# Binder mutants against muconolactone D-isomerase

The target is muconolactone D-isomerase from Pseudonocardiaceae.

Target sequence: MNYLVTGTPTGRLLDLPADDRDALMAREREVATALISGGVIVWMWRLPDTDTSVTVWDAESTEALTAHLESLPVFPYTDVEVTELAAHPAFPAPLHAAPRG

Starting minibinder: MDFDELEIKAIKAIDKGEKEKIKEILKEILKIKDDEENGIRIGVLAAVLLSAIGAPKEDIKKVLNYAAKRGLKEAYNEEDLKEFVEIIKKNLN

Predicted starting complex, target first:
């Protein structure tokens, strides 16, 4: 199933000492890279001029998606919104990962 | 070994592109696969390391799904663990 996920960093992230925040973001980058490489994250965007991420996920269930989100290093520091997606009748192509190199 | 120390070593090895060190850390993950305290994080770290060595997309996805199952208390079983181990071993060559 596909899910639209919007993540907005909270003030708690900005309150971290700079070194701690940099280490957290390095860990987050590696986890996100694995999720993309595995096709669990299908698409990843950032709203322009913000730190808000917009992602499309392919997860086996809402519960599995929640487990993925809670495993992200930044999860305690992020306000997350989740919307389940269905195939649109005008666009029947599968809503899963595009090939990435 | 402390899982946090293993994770730090993994992130450093990935940053430096040290593929042999990455494979050594994957072998360490096999030694701690039964650790219930860090179950989700073990699966996630394994997926990170597999991605870094260029494992097939399907293998990375299966390991990530395994990590999610470790967080879903009743969704995880012995066959899931066996598949996790087989995928890691397959990619160690």

All structures and binding effects here are computed, not measured, and may be mistaken.

## Helices 3 and 4 of the binder

Ala68Glu+Lys69Met is predicted to bind far worse than the starting design. Both positions lie in binder helix 4, where Ala68 rests against target His68 and Lys69 only grazes target Glu60. The mutant has no reliable docking position, so its contacts cannot be read. A long, charged glutamate may not fit where a methyl group sat, and methionine removes a positive charge near an acidic target residue, but the two effects cannot be separated.

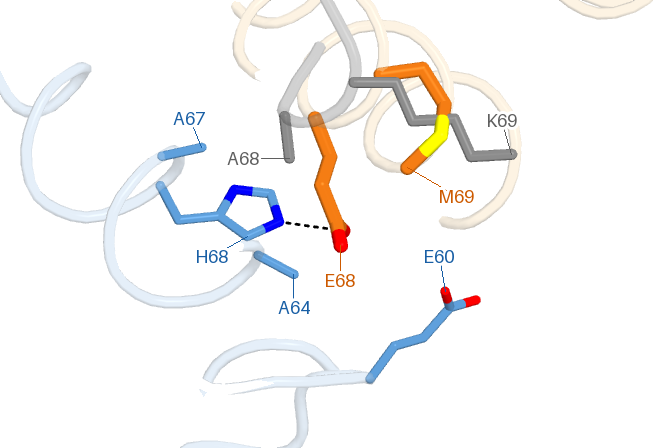
Ala68Glu+Lys69Met near target Glu60, Ala64, Ala67 and His68, with old side chains in gray, new ones in orange and target residues in blue. Dashes in these pictures mark polar contacts in a single prediction; the text follows the consensus of the predictions, so the two can differ.

Arg41Tyr+Leu64Met is computed to be strongly unfavorable against the starting design, which remains the running best. Binder Leu64, in helix 4, lies on the hydrophobic pair of target Leu35 and Val40, while Arg41, in helix 3, makes no lasting contact with the target. The mutant's placement is uncertain. Methionine keeps position 64 nonpolar, and the original contacts offer no clear explanation for so large a loss.

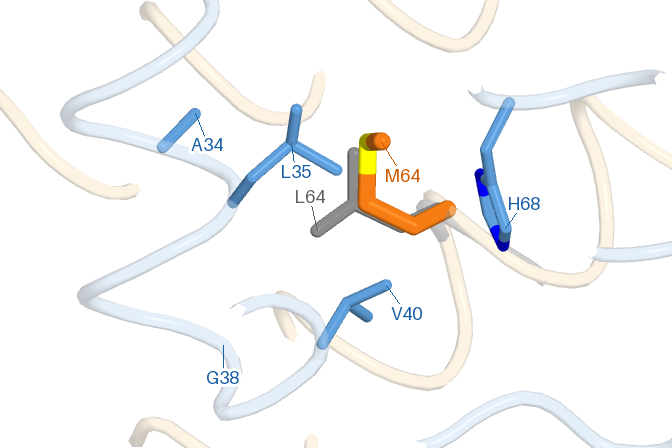
Leu64Met, overlaid on the earlier design's pose, with target Ala34, Leu35, Val40 and His68.

With Ala47Tyr+Leu64Tyr, the binder is also predicted to bind much worse, and no dependable complex emerges. Ala47 in binder helix 3 originally just brushes target Ala34, close to the patch that Leu64 covers. Two large rings may crowd this region, or a tyrosine hydroxyl may be poorly accommodated among its nonpolar side chains.

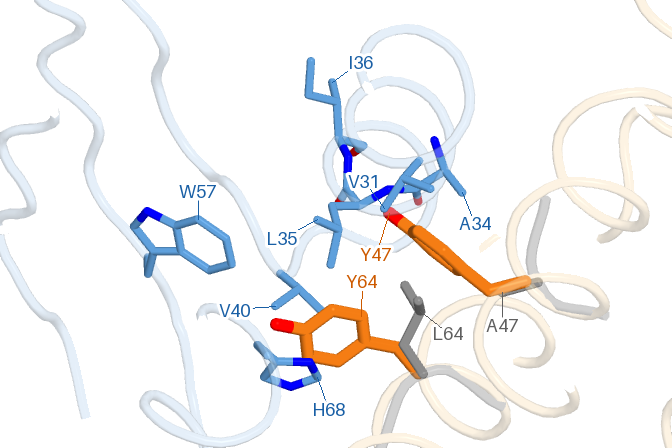
Ala47Tyr+Leu64Tyr, overlaid on the earlier design's pose, with target Val31, Ala34, Leu35 and Val40.

Val44Asn+Ile60Tyr is computed to be highly unfavorable. In the running best, Val44 of helix 3 touches target Val31, and Ile60 of helix 4 lies over target Ser37 and Gly38. The mutant does not settle convincingly on the target. One change makes a hydrophobic contact polar, and the other brings a bulky ring to a spot where the binder runs close to the target backbone. This pair alone cannot show which matters more.

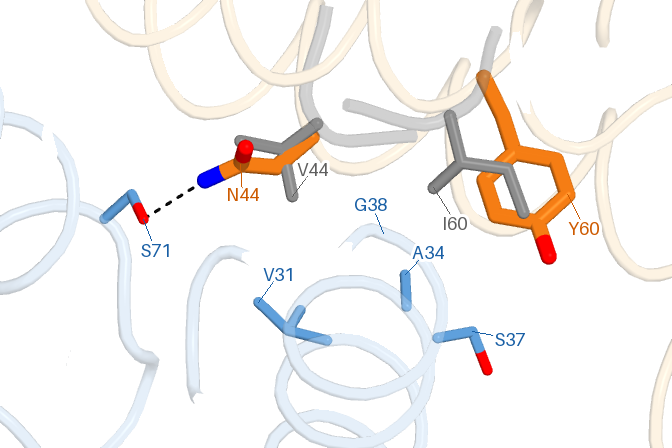
Val44Asn+Ile60Tyr beside target Val31, Ser37, Gly38 and Ser71.

Ile60Ser+Leu72Lys is predicted to bind far worse, again without a trustworthy pose. Serine is probably too short to cover target Ser37 and Gly38 as binder Ile60 does. Leu72, in a binder loop, leans on target Glu63. A lysine there could in principle pair with the glutamate, but nothing suggests that it compensates for the loss of two branched hydrophobic side chains.

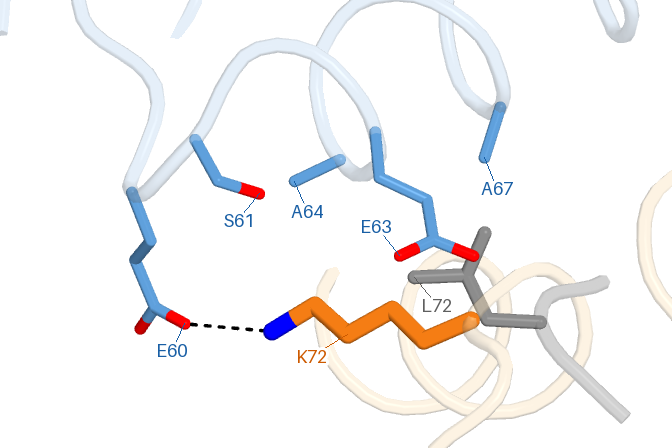
Leu72Lys near target Glu60, Glu63, Ala64 and Ala67.

The pair Val48Lys+Ile60Gln is computed to be very unfavorable and leaves the binding mode unresolved. Binder Val48, in helix 3, normally sits against target Glu30 and Val31. Although Glu30 is acidic, a lysine here may have to bury its charge beside the valine. Glutamine also makes binder position 60 polar over target Ser37 and Gly38, so either change could be responsible. The starting design is still the running best.

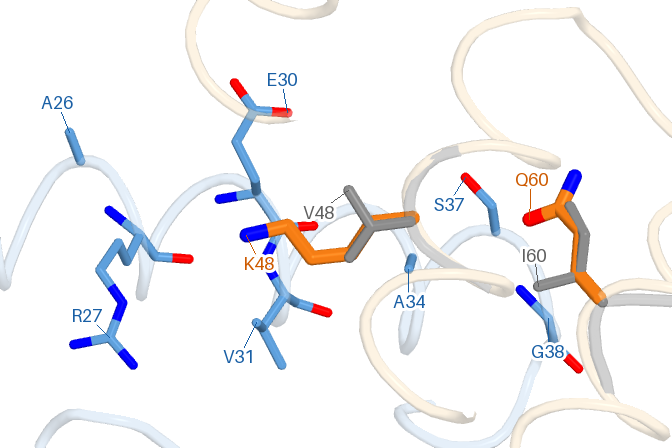
Val48Lys+Ile60Gln, overlaid on the earlier design's pose, with target Glu30, Val31, Ser37 and Gly38.

## The patch around target Ala34

Ile32Val+Ser51Ala is predicted to bind better and becomes the running best. Position 32, in binder helix 2, has no persistent target contact as either isoleucine or valine. In helix 3, Ser51 touches target Ala34 and hydrogen-bonds to target Ser37, whereas Ala51 keeps only the Ala34 contact. Binder Leu72 also gains a contact with target Ala64. Alanine favors helices and suits a nonpolar neighbor, which may outweigh the lost hydrogen bond, though an indirect contribution from Val32 cannot be excluded.

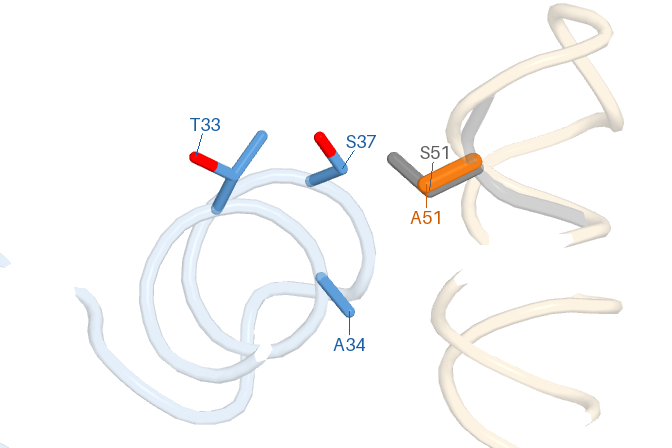
Ser51Ala beside target Thr33, Ala34 and Ser37.

Added to that design, Leu64Phe+Leu72Ile is computed to be favorable, and both changes are carried forward. Binder Phe64 retains the leucine's contacts with target Leu35 and Val40 and extends to target Ala34, which binder Val48 now reaches too. Ile72 touches target Glu63 and Ala64, just as Leu72 did. Fuller coverage of the hydrophobic patch is a plausible explanation, but the gain belongs to the pair.

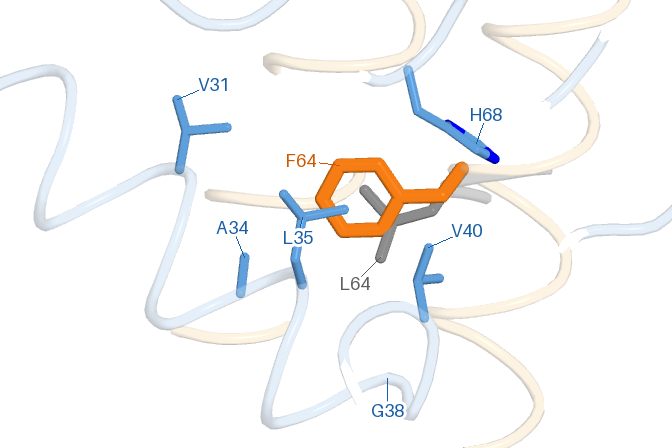
Leu64Phe among target Val31, Ala34, Leu35, Val40 and His68.

## Target Ala67 to Ser71 and the adjoining hydrophobic patch

The single change Ile40Gln is predicted to bind better and joins the running best. Ile40, in binder helix 3, hardly reaches target Ser71. Glutamine lies against both target Ala67 and Ser71 and forms a hydrogen bond to the backbone of Ala67. Elsewhere, binder Ile11 picks up a contact with target Arg27. The longer side chain, ending in an amide, appears to find a polar partner that isoleucine cannot use.

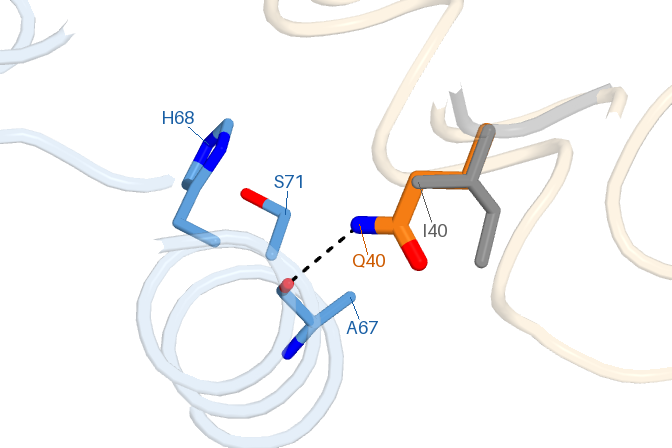
Ile40Gln next to target Ala67, His68 and Ser71.

Glu7Asp+Phe64Tyr is predicted to bind much worse than the running best. Glu7, in binder helix 1, lies along target Arg27 and forms a salt bridge with it, but the shorter aspartate scarcely reaches the arginine. Binder Ile11 and Ile14 also lose hold of target Glu30. Tyr64 keeps the phenylalanine's contacts, adds target His68 and hydrogen-bonds to the backbone of target Val31. These additions do not rescue the mutant. Loosening of helix 1 may account for the loss, although the hydroxyl at position 64 may carry its own cost.

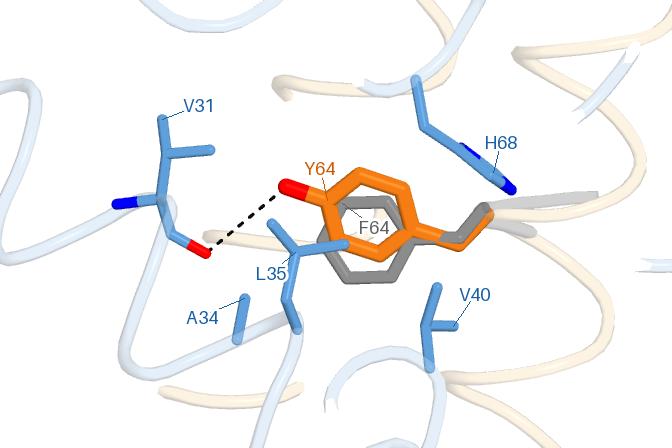
Phe64Tyr with target Val31, Ala34, Leu35, Val40 and His68.

Val44Asn on its own is computed to be roughly neutral and is not kept. The binder exchanges its nonpolar contact with target Val31 for a hydrogen bond to target Ser71, while binder Ile11, Ile14 and Val48 slip away from target Glu30. The new bond may about offset the lost packing. This result points to Ile60Tyr as the likelier problem in the earlier Val44Asn+Ile60Tyr mutant, with the caveat that the surrounding design has since changed.

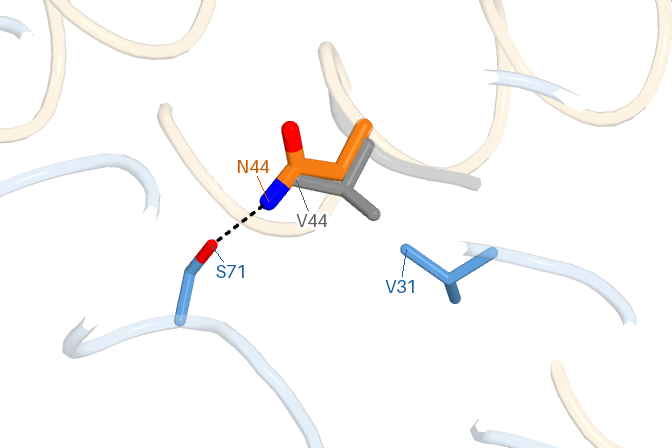
Val44Asn with target Val31 and Ser71.

For Gln40Met+Ile72Lys, the effect is computed to be unfavorable. Binder Met40 cannot reproduce the amide's hydrogen bond to the backbone of target Ala67, and it only skims that residue and no longer rests on Ser71. Binder Lys72 still touches target Glu63, without a salt bridge, and gives up target Ala64. Binder Ile14 loses target Glu30 as well. Either change may contribute, but the result fits the idea that position 40 benefits from a polar tip and not merely from length.

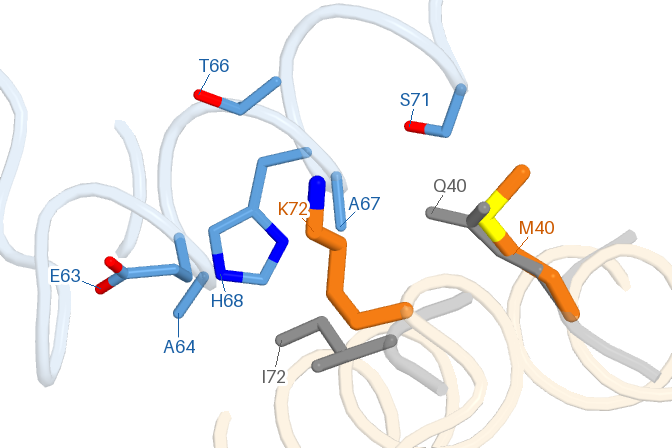
Gln40Met+Ile72Lys near target Glu63, Ala64, Ala67 and Ser71.

Phe64Met is predicted to bind about as well as the running best, which keeps its phenylalanine. Methionine still covers target Ala34 and Leu35 but loses target Val40, and binder Gln40 loses its contact with target Ser71. An aromatic ring therefore seems dispensable at binder position 64, provided a suitable nonpolar side chain replaces it. This also casts suspicion on Arg41Tyr in the earlier Arg41Tyr+Leu64Met mutant, although that was built on the starting design.

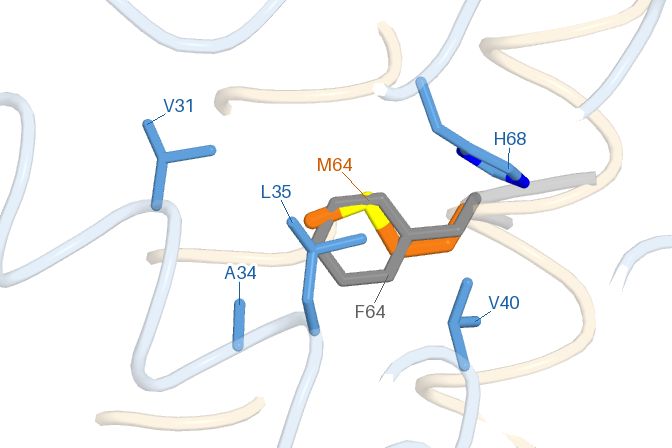
Phe64Met among target Val31, Ala34, Leu35, Val40 and His68.

Phe64Trp+Lys69Asn is predicted to bind worse. Binder Trp64 keeps target Ala34, Leu35 and Val40, spreads onto Val31, His68 and Ser71, and hydrogen-bonds to the backbone of Ala34. Its neighbors are rearranged: binder Gln40 no longer rests against target Ala67 or Ser71, and binder Val44 shifts from target Val31 to Ser71. Asn69 loses the lysine's faint contact with target Glu60. The large indole may be gaining surface at the expense of helix 3, though the lost positive charge could also matter.

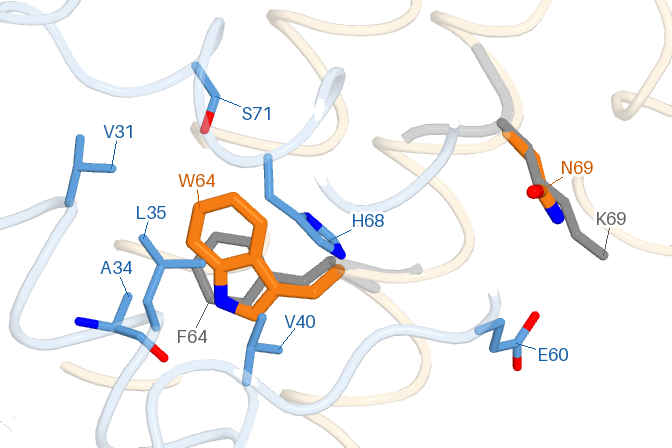
Phe64Trp+Lys69Asn with target Val31, Ala34, Leu35, Val40, Glu60, His68 and Ser71.

## Binder helix 4 along target Gly38, Asp58 and His68

Lys61Asp+Ala68Trp is computed to be strongly unfavorable, and the mutant cannot be placed on the target with confidence. In the running best, binder Lys61 forms a salt bridge with Asp58 on a target strand, and binder Ala68 fits against target Ala64 and His68. Aspartate would turn that attraction into repulsion, while tryptophan probably needs much more room than the alanine site offers. Either could disrupt the complex.

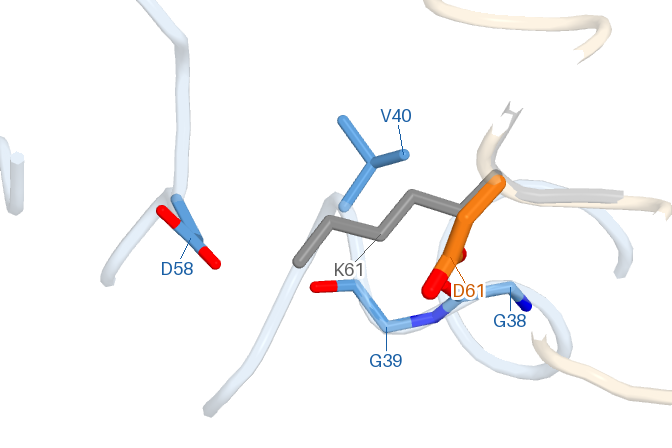
Lys61Asp, overlaid on the earlier design's pose, with target Gly38, Gly39, Val40 and Asp58.

Ala47Met+Lys61Tyr is predicted to bind far worse and yields no well-defined complex. Tyrosine cannot replace the salt bridge between binder Lys61 and target Asp58. Methionine adds bulk at binder position 47, where alanine makes only glancing contact with target Ala34. As with Ala47Tyr, that light contact need not mean there is space to fill, but neither change at position 47 is tested alone.

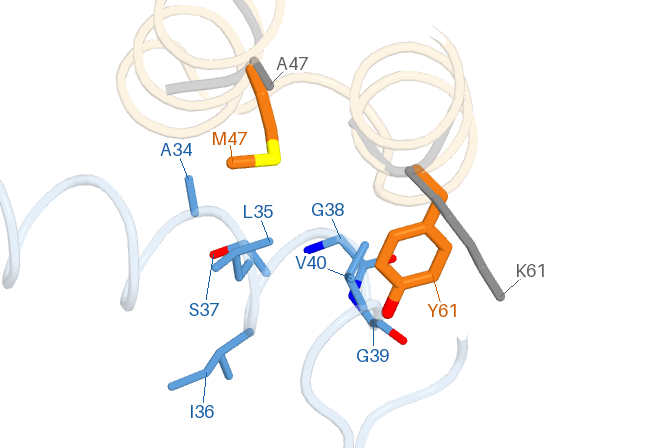
Ala47Met+Lys61Tyr, overlaid on the earlier design's pose, with target Ala34, Leu35, Gly38 and Val40.

Ile60His+Ala68Leu is computed to be highly unfavorable, with no credible docking arrangement. Histidine puts a polar ring where binder Ile60 covers target Ser37 and Gly38. Leucine enlarges binder position 68 against target Ala64 and His68. Glutamate, tryptophan and leucine at that position differ in chemistry but all exceed alanine in size, which suggests crowding, although each comes with a second change.

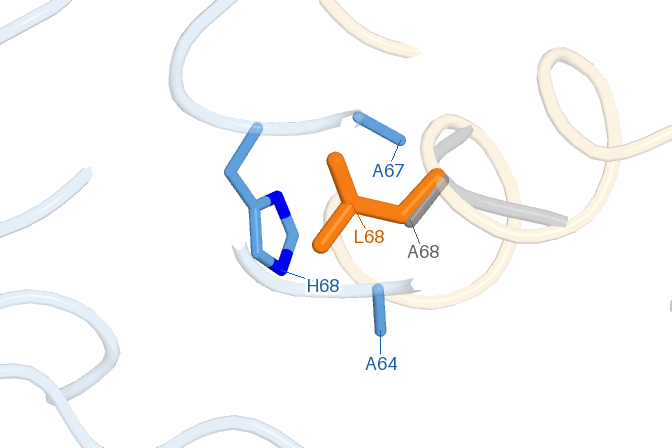
Ala68Leu, overlaid on the earlier design's pose, with target Ala64, Ala67 and His68.

## The complete interface

The best design overall carries Ile32Val+Ile40Gln+Ser51Ala+Leu64Phe+Leu72Ile. It is predicted to bind far better than the starting design, with a confidently modelled interface.

Final sequence: MDFDELEIKAIKAIDKGEKEKIKEILKEILKVKDDEENGQRIGVLAAVLLAAIGAPKEDIKKVFNYAAKRGIKEAYNEEDLKEFVEIIKKNLN

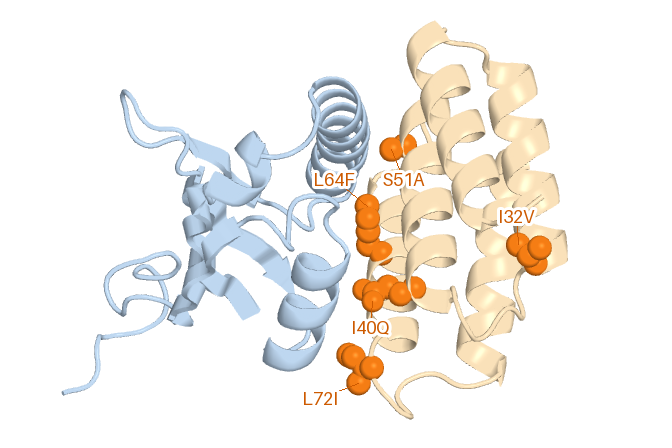
The final complex, with the target in pale blue, the binder in pale orange and the side chains that differ from the start as orange spheres.

## What this target wants from a binder

The predictions favor nonpolar coverage of target Val31, Ala34, Leu35 and Val40. Binder Val48, Ala51 and a phenylalanine or methionine at position 64 supply it, along with Val44, where asparagine is also tolerated. Beside this patch, the favored design has Ile60 over target Ser37 and Gly38, a small Ala68 against target Ala64 and His68, and Ile72 on target Glu63 and Ala64.

Around these contacts, the predictions favor polar side chains long enough to reach their partners. Binder Gln40 bonds to the backbone of target Ala67 and is the only change computed to be favorable in isolation. Binder Glu7 pairs with target Arg27, Lys61 with target Asp58, and Asn65 with target Glu60, while binder Ile11 and Ile14 rest on target Glu30.

The predictions argue against enlarging binder Ala47 or Ala68, replacing Ile60 with polar or aromatic residues, putting lysine at 48 or 72, and giving up either salt bridge. Tyrosine or tryptophan at binder position 64 also appears only in mutants predicted to bind worse, even where it adds contacts and a hydrogen bond. These cautions all come from paired changes, so the blame on any single position remains an inference.